Reading nanobody substitutions against a DUF2958 protein

The target is a DUF2958 domain-containing protein from Anaerolineae: MDMLAQVKFFTPDSNWTWYATKFDGQDIFFGLVAGLEVELGYFSLSELQEVRGPWGLPIERDLHFEPQTLRVLIKKHKHERLRQISCSKLKMK

The starting nanobody and initial template, numbered sequentially like the target, is: DVQLQASGGGSVQAGGSLRLSCVASQNISSSSITGWYRQVPGSQRERVALIIGSLTQYAGSVEGRFTISRDNAKNSIYLQMNNLKPEDSAVYYCRATRRGTYWGQGTQVTVSS

Predicted complex (target, then binder):
Amino acid sequence: MDMLAQVKFFTPDSNWTWYATKFDGQDIFFGLVAGLEVELGYFSLSELQEVRGPWGLPIERDLHFEPQTLRVLIKKHKHERLRQISCSKLKMK
Amino acid sequence: DVQLQASGGGSVQAGGSLRLSCVASQNISSSSITGWYRQVPGSQRERVALIIGSLTQYAGSVEGRFTISRDNAKNSIYLQMNNLKPEDSAVYYCRATRRGTYWGQGTQVTVSS
């Protein structure tokens, strides 16, 4: 994965993150989605603009995001996901 | 590159229930946003419900009465409509995103008083 993510969107009141590497000039991004899973895929700008989190907050663009390769971002989120699963299992006891 | 098949519409009396289904011809990422929209002739298509993972959003006019859900194993999106009102009468369309934005063919819901 040598593609460079240039834009990051996130839910301020939840744990979803989108990283975009391509945009079709109209509505469709391609990139990485870190939510229930960590996956490459397409996502819509117009749909992102309509999404609200559990406290009613809109999705925001991270203005301080520095471009990063999808390979690094995938690794980061998969490791963080494994740590969160381990933590949640311990807390449930 | 995906076809969406909407079904489950019909005619019911006010207060009734219907469940809409939308089946995709190919896998849609579990991380994608999907939803239901509706349109009355002469009006613009309006959002009814969106779902992404466990996050849901509803139009104010349907909140508390409609429930959107998704079964990724069946490539299906559902809309459970309870306590239906005449103003809910419309053609309902499902929407999903893959390499583009794709719409179902629509399913008519008619609610009589």

All structures and outcomes here are computed rather than measured, with each change judged by how a model rates the predicted interface.

What happens when the binder takes I33→R in CDR1 and R99→N in CDR3?

Result: The mutant is far less likely to bind, by the model, which cannot place it with confidence. In the template, I33 rests against target E47, L48 and V51, and R99 against target Y42. A charge may suit the partly hydrophobic site of I33 poorly, but there is no reliable structure to check.

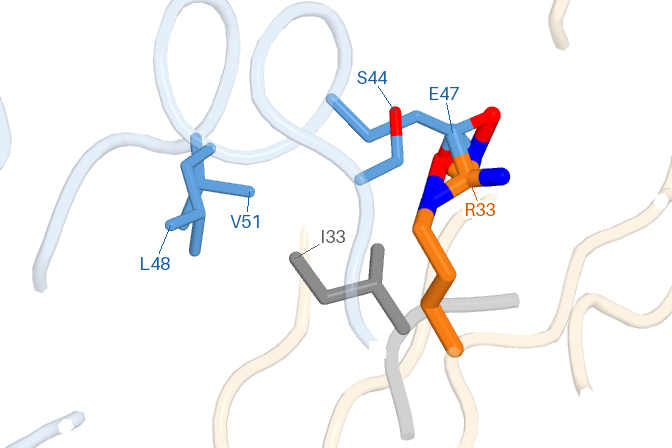
Binder I33→R near target E47, L48 and V51, with the old side chain gray, the new one orange and target residues blue. Here and below, any dashes link polar atoms that lie close in one sampled model; some don't hold up in repeat predictions, and the text doesn't count them.

How does the binder fare with S31→N and I33→F in CDR1, plus L55→M in CDR2?

Result: Predicted affinity rises sharply, and this mutant becomes the template. N31 keeps serine's packing on target W16 and V33, while its amide hydrogen-bonds to the backbone of target V33, L36 and E37. F33 sets a larger hydrophobic surface against the same partners as isoleucine. Flexible M55 keeps target W16 and trades S14 for T11, R52 and G53. Any of the three could contribute.

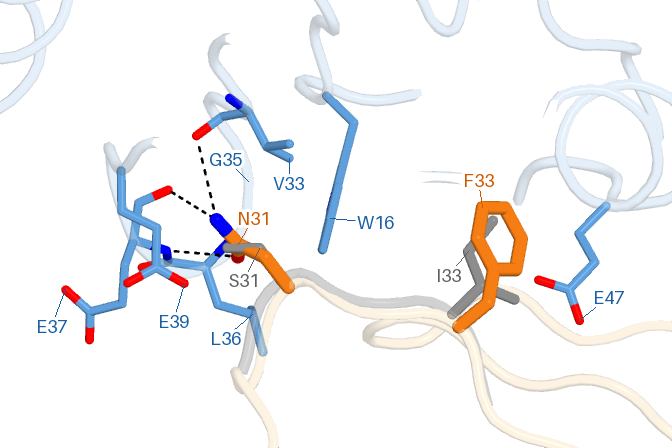
Binder S31→N and I33→F beside target W16, V33, L36, E37 and E47.

What follows from F33→N together with M55→A?

Result: There is a large predicted loss. N33 hydrogen-bonds to target E47 but gives up the ring's packing, and A55 reaches only target V51. Binder I52 and T56 gain contacts, but these apparently cannot replace the lost nonpolar surface.

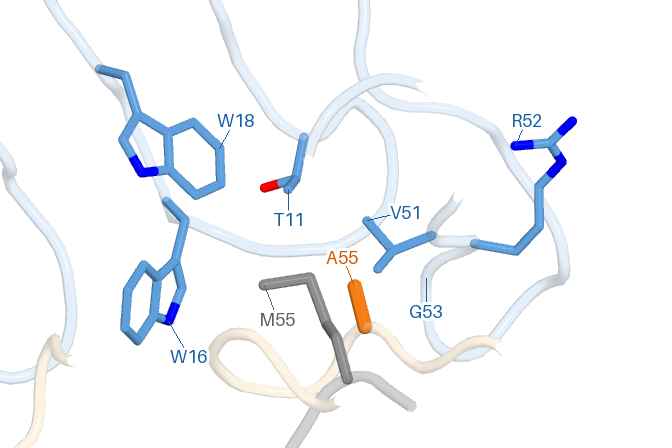
Binder M55→A near target T11, W16, V51 and R52.

Where does N31→V, paired with R95→Y in CDR3, leave the design?

Result: It is inferior by the score. Valine's side chain cannot form hydrogen bonds, so the links to the target backbone vanish, as does packing on target W16 and E37. Y95 replaces salt bridges to target D27 and E47 with a hydrogen bond to E47. Either change could be costly on this evidence.

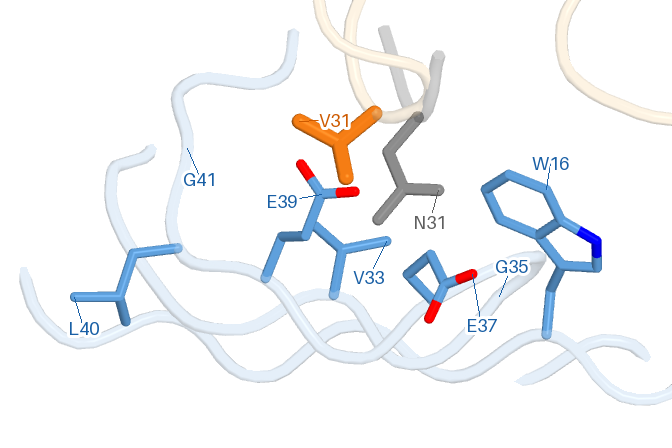
Binder N31→V near target W16, V33, E37 and E39.

What is the effect of N31→L, M55→Y and Q57→E?

Result: Predicted affinity falls steeply, and the model finds no trustworthy arrangement for the complex. Leucine lacks the amide of N31, tyrosine is stiffer than methionine, and E57 would put a negative charge where Q57 meets target E50. These explanations remain conjecture.

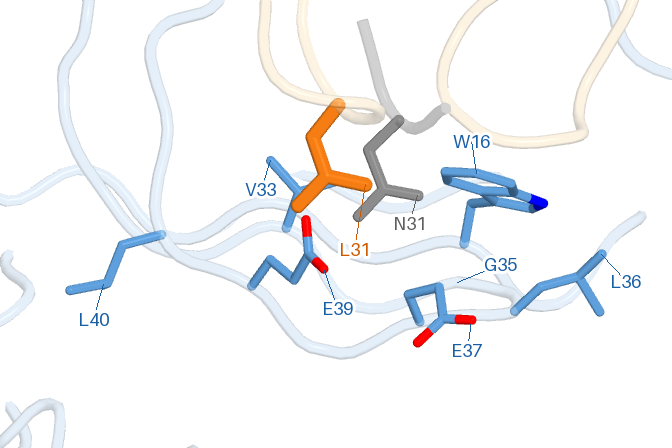
Binder N31→L near target W16, V33, L36 and E37.

How does CDR3 respond to R95→Y, R99→S and T101→S?

Result: Predicted affinity is about unchanged, and the template stays. Y95 again swaps the salt bridges for a hydrogen bond to target E47. S99 still meets target Y42, while S101 loses a faint touch on target I28. Since Y95 is tolerated here, N31→V looks the likelier cause of the earlier loss.

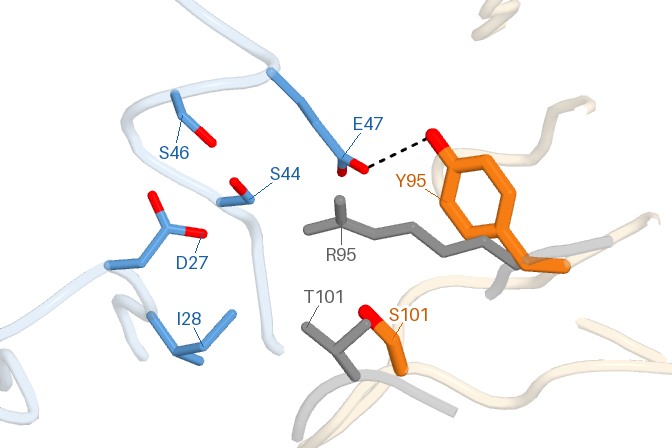
Binder R95→Y and T101→S near target D27, I28 and E47.

What comes of combining F33→W with R98→Y in CDR3?

Result: The mutant is greatly inferior by the score. W33 retains phenylalanine's partners and adds target W18 and F43, while position 98 only grazes target Y42 before and after. The contacts do not explain the loss, though the larger ring may crowd its site.

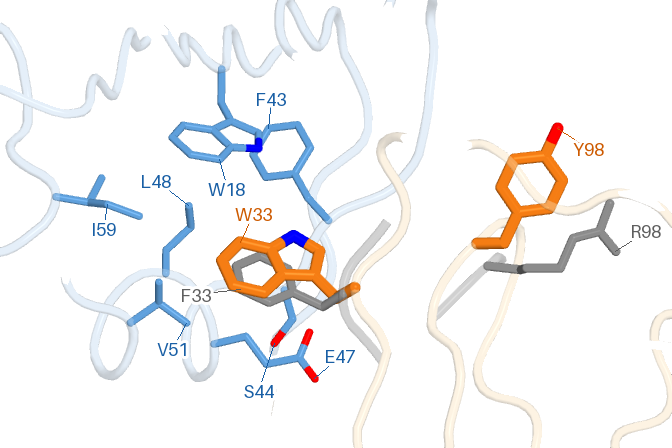
Binder F33→W and R98→Y, with target W18, F43, E47, L48 and V51.

How do Q57→S in CDR2 and R98→V in CDR3 compare with the template?

Result: They bring a predicted gain, and both are carried forward. Q57 simply lies against target E50, whereas S57 also hydrogen-bonds to its backbone and packs on target V51. The short hydroxyl side chain may permit a closer approach to this helix end, and binder L50 now meets target E50 too. V98 hardly contacts the target, but an indirect contribution is possible.

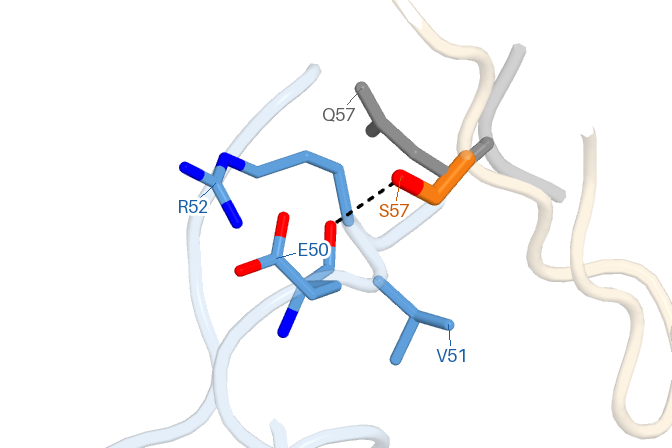
Binder Q57→S beside target E50, V51 and R52.

What happens with M55→W and T56→W, neighbors in CDR2?

Result: The model rates binding much less likely. W55 adds target S14 and V51 to methionine's partners, while position 56 still only skims target V51 and R52. Binder F33 shifts from target F43 to W18, and binder I52 leaves target V51, suggesting that the added bulk disturbs nearby packing.

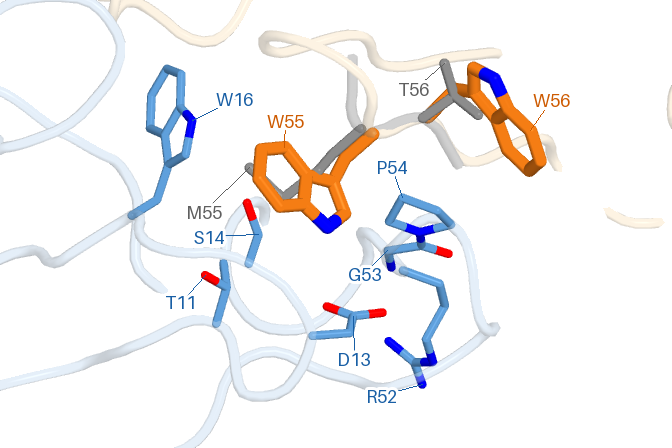
Binder M55→W and T56→W near target T11, S14, W16 and R52.

And if M55→W is paired with R99→P?

Result: Predicted affinity falls. W55 again spreads over more of the target, and binder F33 makes the same shift. P99 loses most of arginine's contact with target Y42, and binder T97 leaves that ring too. Both W55 mutants lose ground, hinting that methionine fits better, although neither isolates the substitution.

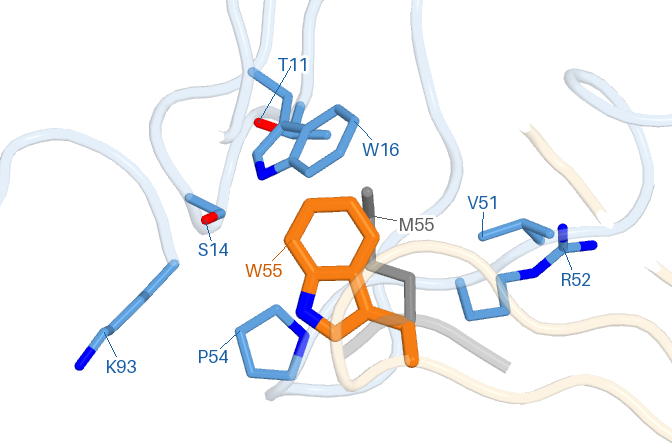
Binder M55→W near target T11, S14, W16, V51 and P54.

How does the design fare with N31→S, S57→N and V98→S?

Result: The predicted loss is large. S31 keeps a hydrogen bond to target E39 but makes none to the target backbone. N57 preserves serine's contacts, and S98 stays peripheral. The shortened reach at 31 is the most visible cause, though binder L50 and I52 also lose some packing.

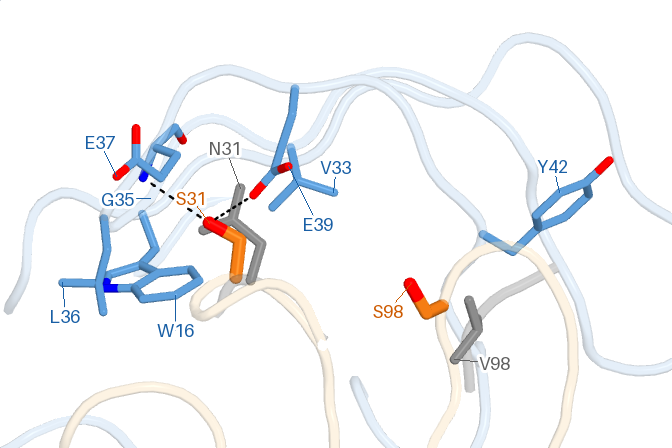
Binder N31→S and V98→S, with target V33, L36, E37, E39 and Y42.

What do F33→L, I52→M and T97→F do across the three CDRs?

Result: This mutant is less likely to bind, by the model. M52 adds target W18, and F97 extends from target Y42 and F43 to I28, S44 and E47. However, L33 loses target F43 and L48, and binder N31 loses its backbone bond to target V33. Weaker CDR1 contacts may outweigh the additions.

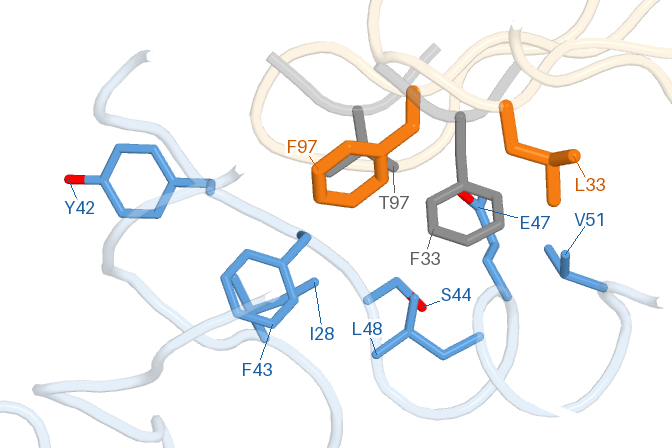
Binder T97→F and F33→L near target Y42, F43, E47 and L48.

What is the outcome of N31→S alongside R95→L?

Result: The design is inferior by the score. S31 again lacks the backbone bonds, and this time also loses target W16. Uncharged L95 cannot pair with target D27 or E47 and, unlike the tolerated tyrosine, offers no hydrogen bond instead. Both losses may matter.

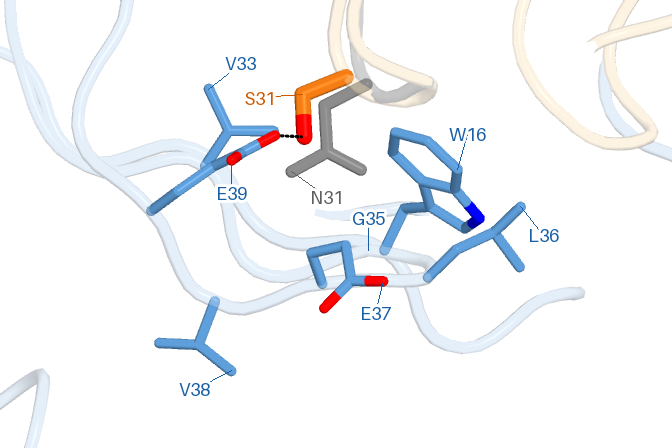
Binder N31→S near target W16, V33, E37 and E39.

Where do S29→Y, N31→L and S57→G lead?

Result: Predicted affinity drops a long way. Y29 gives up serine's hydrogen bond to target E39 and only brushes target W16 and L36. L31 keeps some packing but no hydrogen bonds, and G57 nearly loses touch with target E50 and V51. Polar anchors thus disappear from two CDRs at once, a plausible cause.

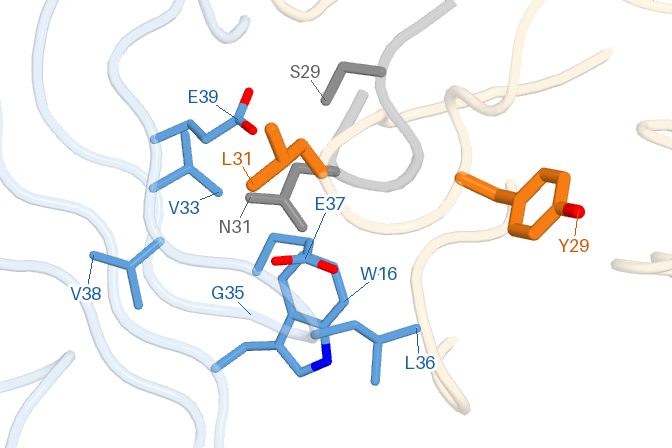
Binder N31→L and S29→Y near target W16, V33, L36 and E39.

What follows from S30→L in CDR1 and T101→V in CDR3?

Result: The mutant is superior by the score and becomes the template. L30 extends serine's contact with target L36 to E37, and V101 packs on target I28, which threonine only grazes. Each sets nonpolar surface against a hydrophobic neighbor, perhaps explaining the gain even as binder T97 and R99 loosen from target Y42.

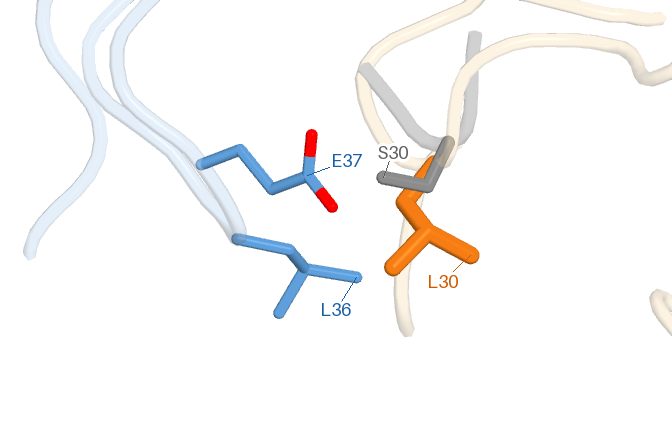
Binder S30→L beside target L36 and E37.

How does the binder respond to N31→W with M55→L?

Result: It is far less likely to bind, by the model. W31 keeps asparagine's packing partners and a hydrogen bond to target E39, yet loses the backbone bonds. L55 holds target W16 and gains W18 but leaves T11, R52 and G53. Bulk apparently cannot stand in for the amide, though leucine may share the blame.

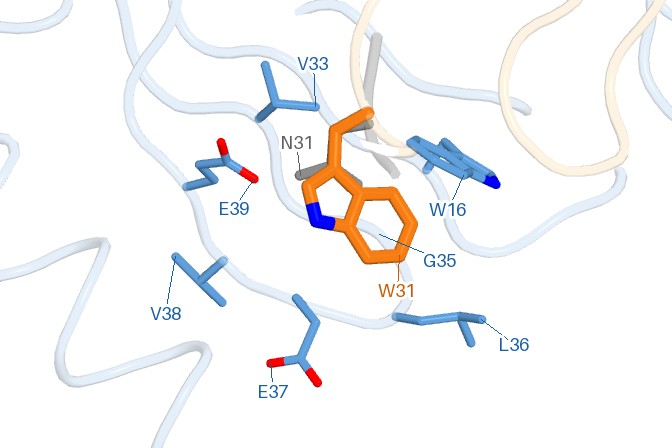
Binder N31→W near target W16, V33, L36, E37 and E39.

What is the effect of L50→Y in CDR2 and T97→I in CDR3?

Result: There is a large predicted loss. Y50 keeps target E47 but trades V51 for E50, and binder framework residue Y37 loses its hydrogen bond to target E47. I97 packs more fully than threonine, on target Y42 and S44. The new ring may disrupt the fit against the helix, but the two substitutions cannot be separated.

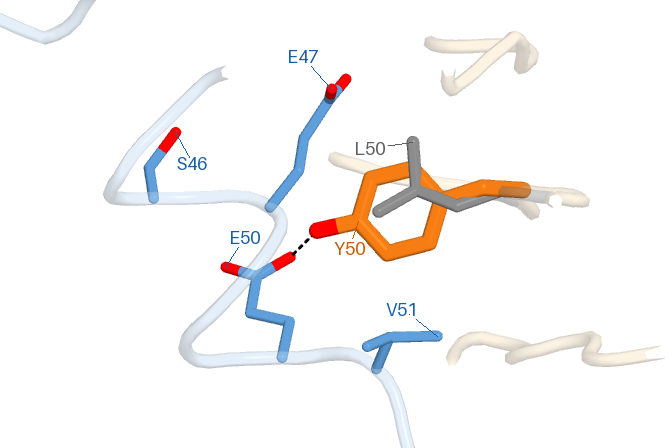
Binder L50→Y near target E47, E50 and V51.

The best design overall carries S30→L, S31→N, I33→F, L55→M, Q57→S, R98→V and T101→V. It is far superior to the start by the score, and its interface is confidently predicted. Its sequence is: DVQLQASGGGSVQAGGSLRLSCVASQNISLNSFTGWYRQVPGSQRERVALIIGSMTSYAGSVEGRFTISRDNAKNSIYLQMNNLKPEDSAVYYCRATVRGVYWGQGTQVTVSS

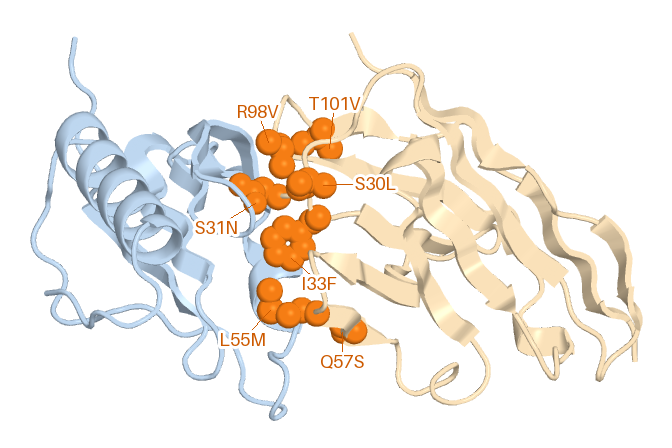
The final complex, with the target pale blue, the binder pale orange and side chains that differ from the start as orange spheres.

The predictions favor asparagine at binder position 31, bonding to the backbone of target V33, L36 and E37, with binder S29 bonding to target E39. They favor moderately sized hydrophobic side chains in the binder: F33 against target W18, L48 and V51, L50 and I52 beside target V51, and flexible M55 between target W16 and the R52–G53 loop. At the edges, binder L30 and V101 cover target L36 and I28.

The target's acidic helix appears to suit polar partners: binder S57 at the backbone of E50, framework R47 at its charge, and Y37 and R95 at E47, although tyrosine at 95 is tolerated in one combination.

The predictions disfavor replacing N31, putting polar or charged residues at 33, shrinking 55 to alanine, and placing tryptophan at 33 or 55 or tyrosine at 50. Since every mutant combines substitutions, these preferences are inferences, but extra contacts alone repeatedly fail to raise predicted affinity.